Fitting a Helical Minibinder to a RelE/StbE Toxin

A site that mixes hydrocarbon with charge poses a chemical problem: a binder must cover the nonpolar groups while leaving the polar ones with water or a suitable partner. The target here, a bacterial mRNA interferase toxin of the RelE/StbE family, presents such a site across a strand and neighboring helices.

Target sequence: MKKTIRIIPHKNFTKQLSKQSPKVRTKAQERLHIFMQDPFNRTLNNHALTGKWDGHRSINISGDIRAIYKHSDNNIAIFIAIGSHSSLYR

Starting minibinder, 86 residues: SASEAIGSIADEVAEEHAGEEDDDMSDEEIARLWAEAERILDELVEEKGWDETDAQLILWMAMVAIAGRPGEAYEELLRRLRALLR

A model of the two together, with the target as the first chain:
Amino acid sequence: MKKTIRIIPHKNFTKQLSKQSPKVRTKAQERLHIFMQDPFNRTLNNHALTGKWDGHRSINISGDIRAIYKHSDNNIAIFIAIGSHSSLYR
Amino acid sequence: SASEAIGSIADEVAEEHAGEEDDDMSDEEIARLWAEAERILDELVEEKGWDETDAQLILWMAMVAIAGRPGEAYEELLRRLRALLR
Repeated sequence: MKKTIRIIPHKNFTKQLSKQSPKVRTKAQERLHIFMQDPFNRTLNNHALTGKWDGHRSINISGDIRAIYKHSDNNIAIFIAIGSHSSLYR
Repeated sequence: SASEAIGSIADEVAEEHAGEEDDDMSDEEIARLWAEAERILDELVEEKGWDETDAQLILWMAMVAIAGRPGEAYEELLRRLRALLR
């Protein structure tokens, strides 16, 4: 059955993730696995954003680290940025 | 398994392009390469019987592993993935 959400990283997300610590990258992989099976799993705290990131959504990765994404269509999520809350909202 | 096949390719491509820096690829070109990678992956999942979720995430992490490499690294990854078919 092909019910999982496809994820596509924006170039910015990929570059930002590659600069994160191994621990954060491991947690990101774990959280994205959960996201692909159930994007609204409670551990992700998936919620809509406003202001700077209007039209985007956030999921929790580890501690203060968030991943920001948007829908491209029903079954595709484009991940735009990853970083600490302060870095994402500057 | 998808982990063994794709992970091995990603490691080899990353090593082959170590120290190189990508500043030339547009968002459109990256999107095109990603779409092609996913088409190849869909064929591999059907052919090899891999779990779709695991395979997609492993491809995703492979693309992260070569992040910052030039477009040649991405094209090499795609070429190696295609070579796994049949």

All structures and binding changes come from a computational model's assessment of each interface, not from measurement. Mutations always refer to the binder, and each mutant is built on the best design so far, initially the starting one.

Versus the starting design, the mutant with Gln56Leu, Trp60Ser and Met61Asn is predicted to be the weaker binder. In the binder's third helix, Gln56 originally rests on target Met36, Met61 on target Gln29, and Trp60 on target Ile7, Pro9, Phe13, Leu32 and Phe79. Serine probably covers that nonpolar patch poorly, but the mutant cannot be placed reliably, and the effects are inseparable.

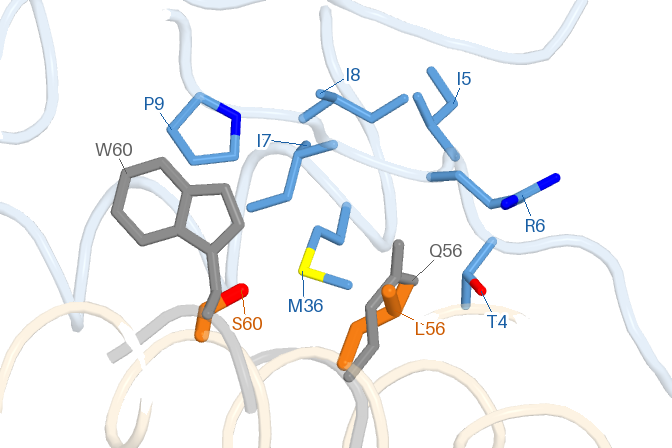
Trp60Ser and Gln56Leu are overlaid on the earlier pose near target Ile7, Pro9 and Met36, with old side chains gray, new ones orange and target residues blue. The close-ups each come from a single predicted structure, whose polar contacts are dashed; the text counts only contacts that most of the models share.

Predicted affinity with Met25Leu and Val64Tyr is compromised. Binder Met25 only grazes target Lys11, whereas binder Val64 sits against target Thr14, Leu17 and Ser18. Tyrosine may be too bulky there, although the mutant's position is uncertain.

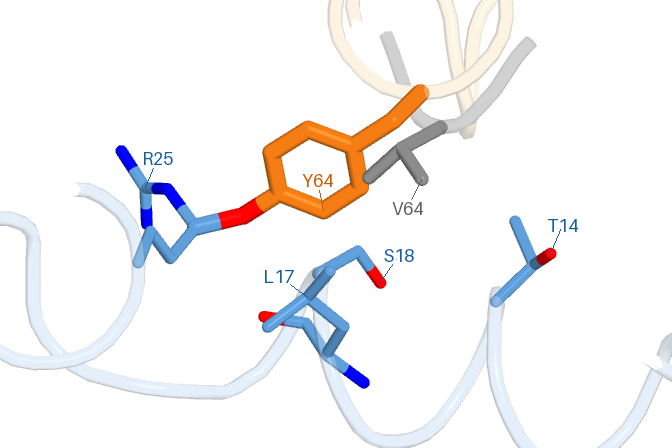
Val64Tyr is shown with target Thr14, Leu17 and Ser18.

Following Asp22Met and Trp60Lys, the target is expected to be bound less well. The loop aspartate has no lasting contact, while lysine would bring charge to the nonpolar patch under the tryptophan. No dependable structure confirms this explanation.

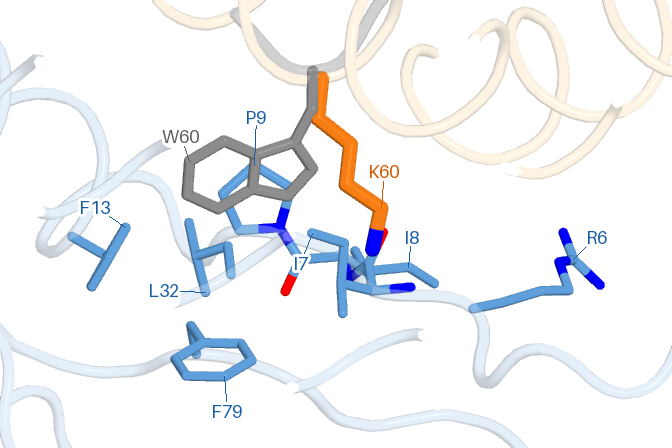
Trp60Lys is overlaid on the earlier pose near target Pro9, Phe13 and Leu32.

Compared with the starting design, the binder carrying Ala10Arg and Ile30Phe shows a large gain in predicted affinity. Position 10, in the first helix, makes no steady contact either way. In the second helix, isoleucine meets only target Lys11, but phenylalanine also covers target Pro9, His10 and Thr14, suggesting that the broad ring helps. Binder Asp23 and Asp42 gain salt bridges to target Lys15 and Arg6, respectively, and binder Asp27 hydrogen-bonds to target His10. Both mutations are kept.

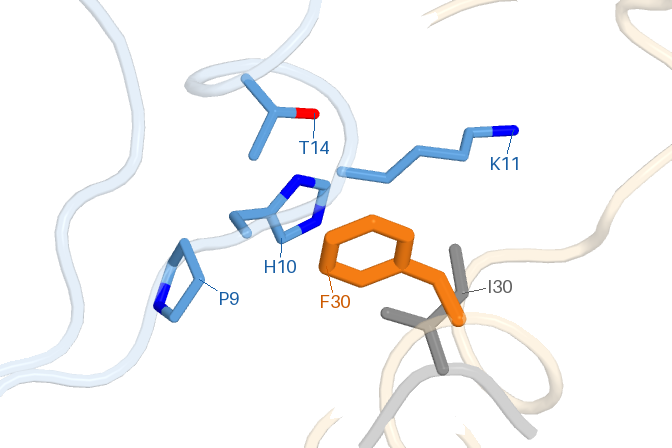
Ile30Phe is shown with target Pro9, His10, Lys11 and Thr14.

With Phe30Glu, Val64Ile and Ala67Arg, the complex shows greatly impaired binding in the model. Glutamate loses the ring's contacts, isoleucine keeps valine's partners, and arginine trades target Thr14 for Lys15 and Ser18. The missing ring is a plausible cause.

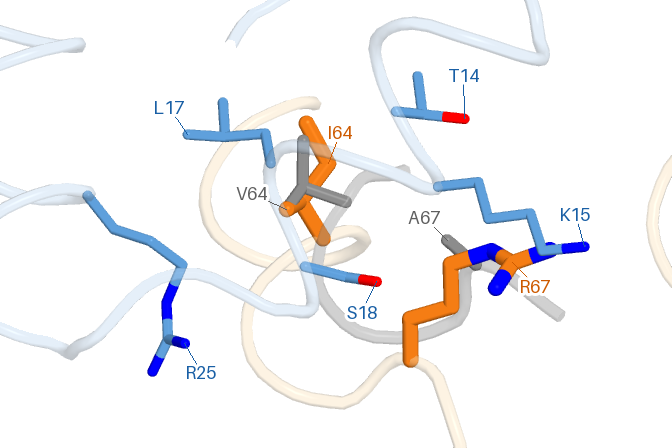
Val64Ile and Ala67Arg appear beside target Thr14, Lys15, Leu17 and Ser18.

Versus the best design so far, the mutant with Asp27Gln, Phe30Ile and Trp34Leu is predicted to be far weaker. It replaces the hydrogen-bonding partner of target His10 and removes rings that cover target Ile8 through Lys11. Smaller side chains may leave that stretch exposed, but no reliable arrangement emerges.

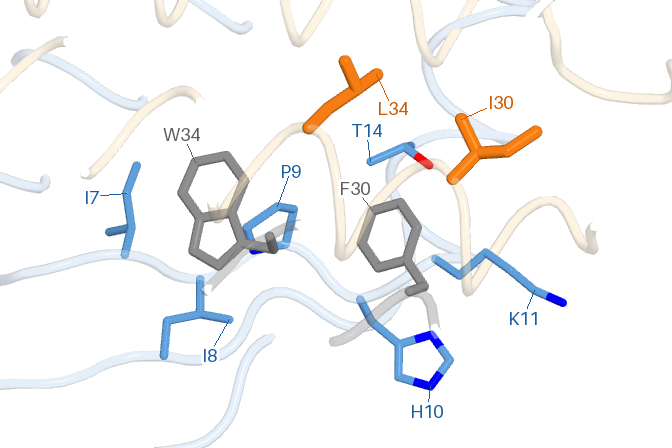
Phe30Ile and Trp34Leu are overlaid on the earlier pose near target Ile8 through Lys11.

Computed affinity with Glu38Tyr and Leu57Tyr is reduced. Binder position 38 exchanges a salt bridge to target Arg6 for packing on target Arg6 and Ile8 and a hydrogen bond to the strand's backbone. Position 57 trades target Leu32 for Gln29. The new contacts apparently do not repay the lost charge pairing and nonpolar fit.

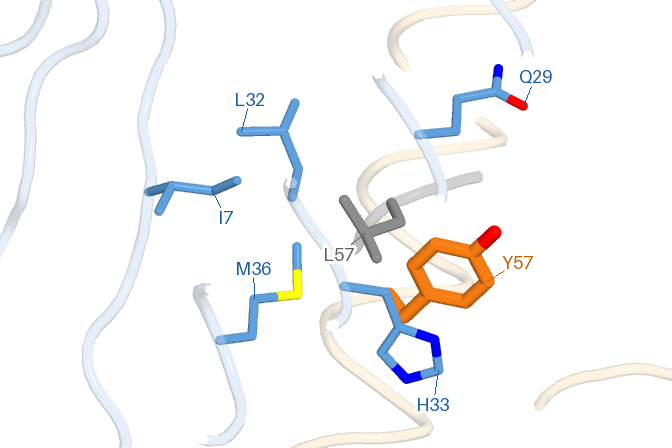
Leu57Tyr is shown with target Gln29, Leu32, His33 and Met36.

After Asp23Gln, Ser26Trp and Ala67Asn, the target is expected to be held much more weakly. All lie in loops. Glutamine cannot keep the salt bridge to target Lys15, tryptophan adds bulk near target Lys11, and asparagine replaces a methyl group resting on target Thr14. The modelled complex is too uncertain to show which matters.

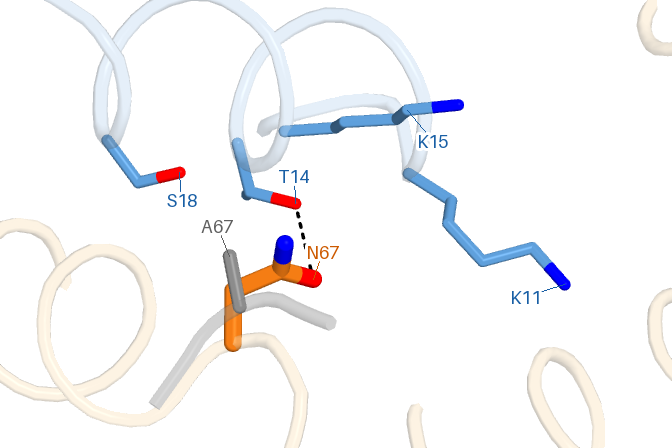
Ala67Asn appears beside target Thr14, Lys15 and Ser18.

The binder carrying Val64His alone shows a large loss of predicted affinity. Histidine still meets target Thr14 and Leu17 but loses Ser18, and the salt bridge from binder Asp42 to target Arg6 disappears. This helical surface seems to suit a compact nonpolar side chain.

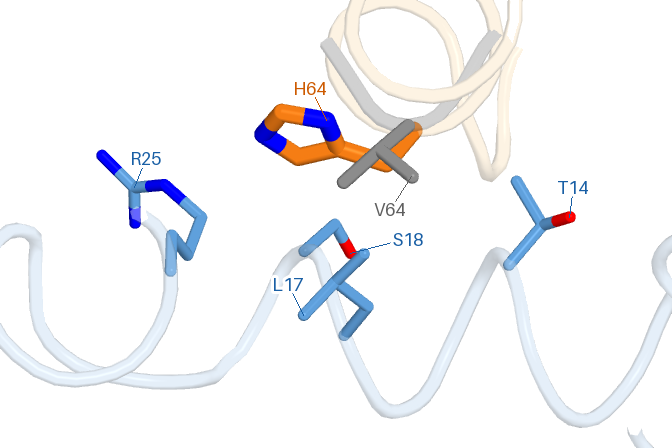
Val64His is shown with target Thr14, Leu17 and Ser18.

Following Phe30Ser and Thr53Val, modelled binding is severely impaired. Valine retains threonine's partners, target His33 and Met36, and adds target Thr4. Serine merely brushes target Lys11, again pointing to the loss of the ring.

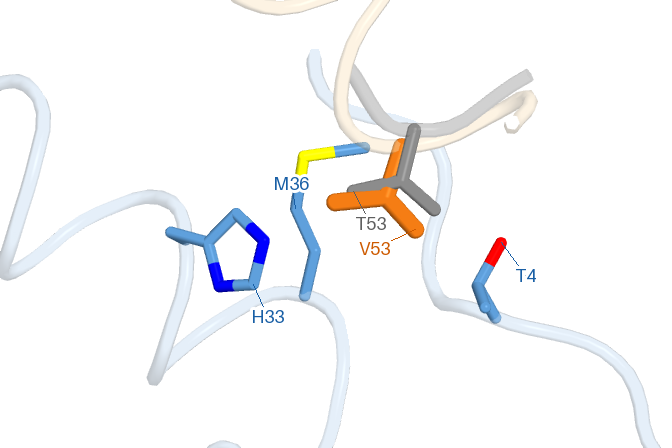
Thr53Val appears beside target Thr4, His33 and Met36.

Versus the best design so far, the Trp60Leu mutant is predicted to be the stronger binder. Leucine keeps target Pro9 and Phe13 but gives up tryptophan's wider packing and its hydrogen bond to the backbone of target Ile7. Meanwhile, binder Asp27 gains a salt bridge to target Lys11, and binder Asp54 a hydrogen bond to target His33. A smaller group that remains hydrophobic may let the helices settle better. The mutation is kept.

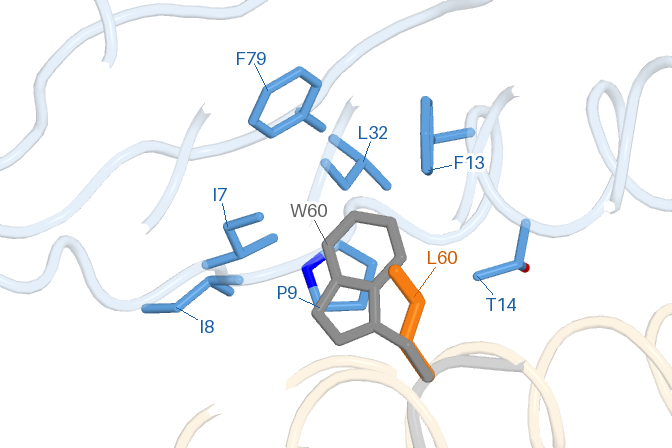
Trp60Leu is shown with target Ile7, Pro9, Phe13 and Leu32.

Predicted affinity with Phe30Asn and Ile58Val is badly compromised. Of the ring's partners, asparagine retains only target Lys11. Valine loses just a glancing contact with target Gln29, so position 30 is the likelier cause.

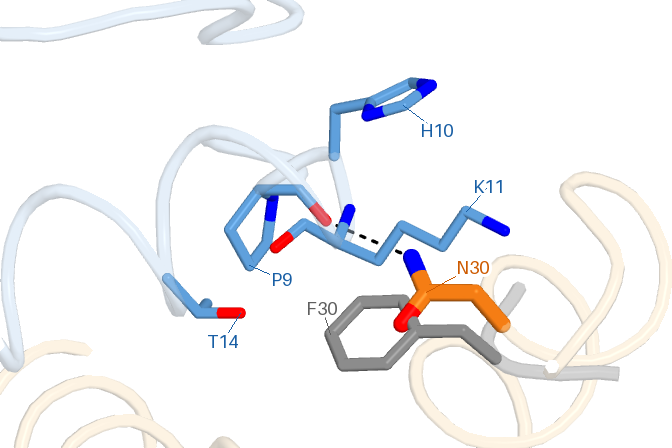
Phe30Asn appears beside target Pro9, His10, Lys11 and Thr14.

Following Phe30Asp, Met63Leu and Val64Gln, the target is expected to be bound far less well. Aspartate hydrogen-bonds to the backbone of target Lys11 but abandons the ring's other partners. Position 63 still skims target Thr14, and glutamine brings a polar amide to valine's contacts. Added polarity at either 30 or 64 could be responsible.

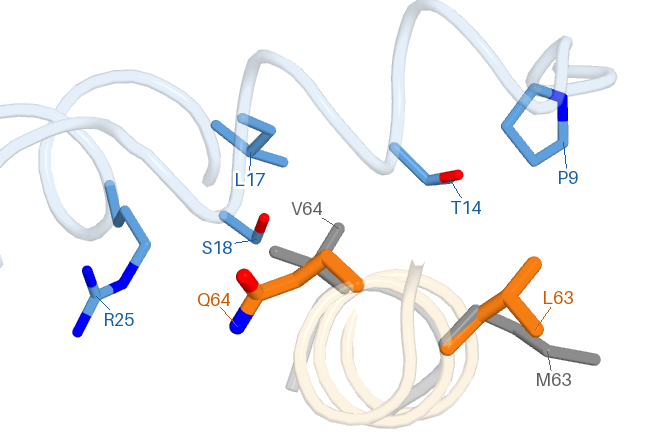
Val64Gln and Met63Leu are shown with target Thr14, Leu17 and Ser18.

Compared with the best design so far, the binder carrying Met25Leu shows essentially no change in predicted affinity. Both loop residues make a backbone hydrogen bond with target Lys11, which suggests that the side chain matters little. Methionine stays.

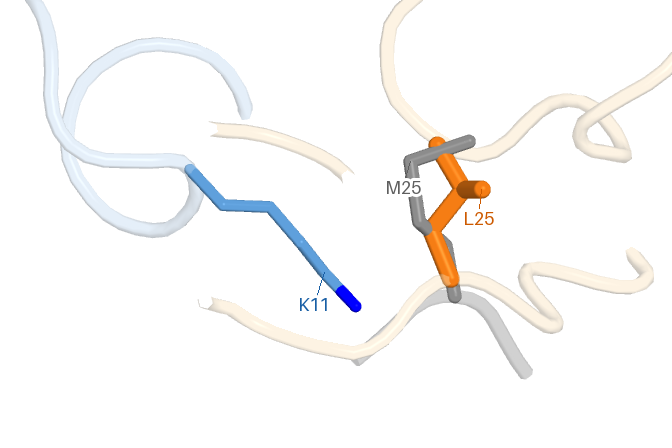
Met25Leu appears beside target Lys11.

With Ser8Arg, Ile58Ala and Met63Phe, the complex shows improved binding in the model. Position 8 has no steady partner before or after, alanine drops a faint contact with target Gln29, and phenylalanine, like methionine, only skims target Thr14. Binder Leu57 gains packing on target Gln29, but the contacts do not clearly explain the improvement. All three mutations are carried forward.

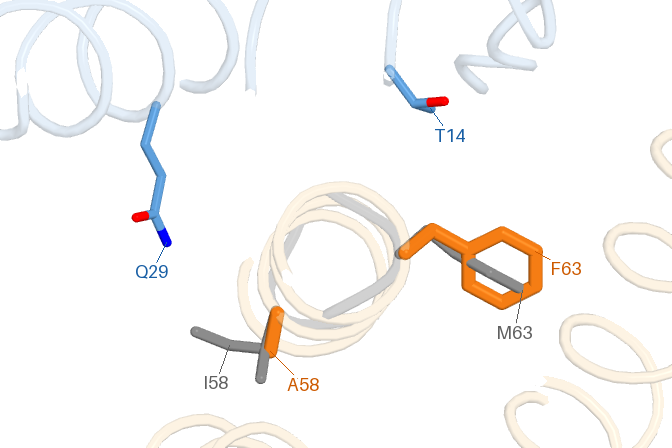
Met63Phe and Ile58Ala are shown with target Thr14 and Gln29.

Against this new best design, the mutant with Leu57Tyr alone is predicted to be weaker. Leucine lies across target Gln29, Leu32, His33 and Met36, whereas tyrosine loses Leu32 and His33. A long, flat ring seems to fit between these helical turns less well than a branched chain.

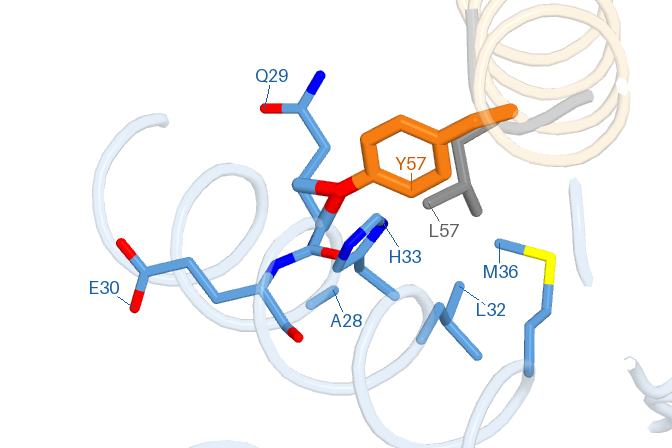
Leu57Tyr appears beside target Gln29, Leu32, His33 and Met36.

Computed affinity with Trp34Phe, Asp54Leu and Gln56Val is about the same. Phenylalanine keeps target Pro9 and adds Ile8, position 54 still grazes target His33, and valine loosens glutamine's packing on target Arg6 and Met36. A smaller ring may suffice at 34, though opposing effects could cancel. None is kept.

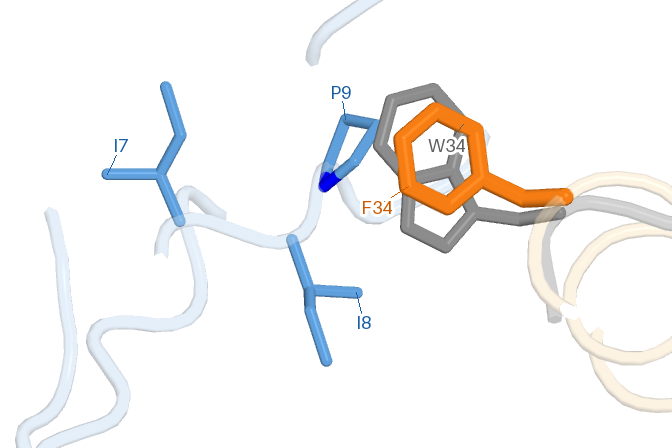
Trp34Phe is shown with target Ile7, Ile8 and Pro9.

After Asp51Ser, Leu57Gly and Ala67Gly, the target is expected to be bound less tightly. Position 51 has no steady contact either way, while the glycines give up packing around target Leu32 and Thr14, respectively. Glycine at 57 may also destabilize the binder's helix.

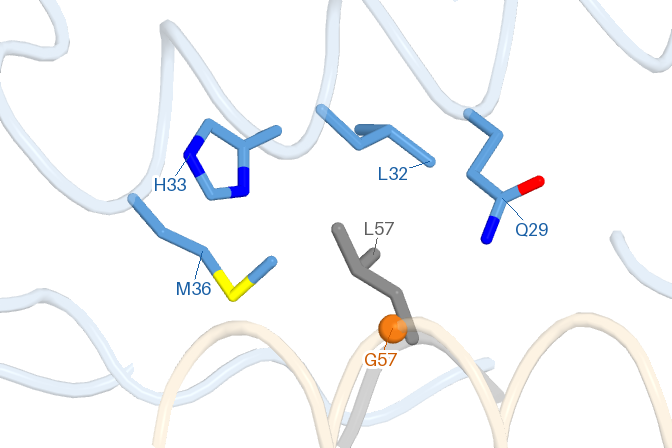
Leu57Gly appears beside target Gln29, Leu32, His33 and Met36.

The binder carrying Met25Leu and Thr53Ile shows no appreciable change in predicted affinity. The backbone hydrogen bond with target Lys11 persists. Isoleucine replaces threonine's hydrogen bond to target Gln37 with packing and also reaches target Thr4, apparently an even exchange. Neither mutation is kept.

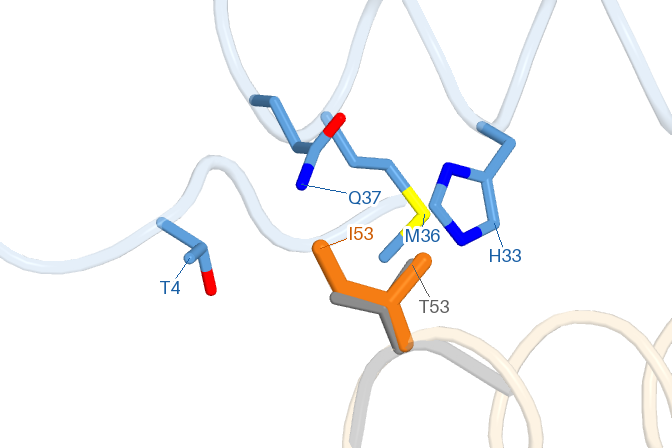
Thr53Ile is shown with target Thr4, His33, Met36 and Gln37.

The best design overall carries Ser8Arg, Ala10Arg, Ile30Phe, Ile58Ala, Trp60Leu and Met63Phe. Its interface is modelled with confidence, and it is predicted to bind far better than the start.

Final sequence: SASEAIGRIRDEVAEEHAGEEDDDMSDEEFARLWAEAERILDELVEEKGWDETDAQLALLMAFVAIAGRPGEAYEELLRRLRALLR

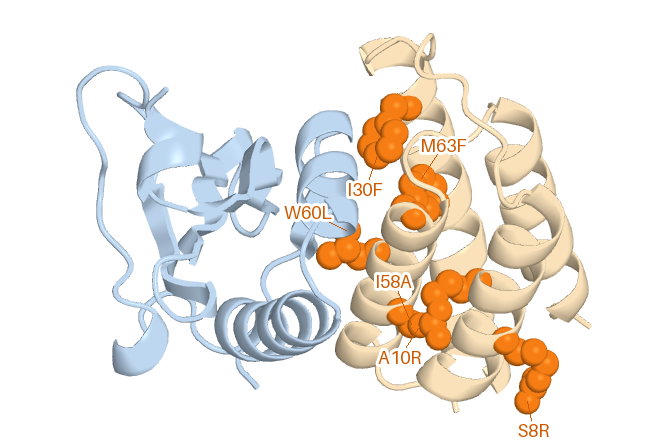
The whole complex shows the target in pale blue and the binder in pale orange, with side chains that differ from the start as orange spheres.

The predictions favor an interface carried by closely fitted hydrophobic side chains at binder positions 30, 57, 60 and 64. They prefer phenylalanine at 30 over target Pro9, His10, Lys11 and Thr14; every mutant that replaces it fares far worse, although each has other changes too. They prefer leucine at 57 against target Leu32 and His33, leucine at 60 against target Pro9 and Phe13, and valine at 64 against target Thr14, Leu17 and Ser18.

Around this core, the favored design keeps an aromatic ring at 34 and acidic residues at 23, 27 and 38, paired with target Lys15, Lys11 and Arg6, respectively. Binder positions 25 and 53 appear more tolerant. The predictions argue against small or polar residues at 30, polar or charged ones at 60, tyrosine or glycine at 57, and bulky or polar groups at 64.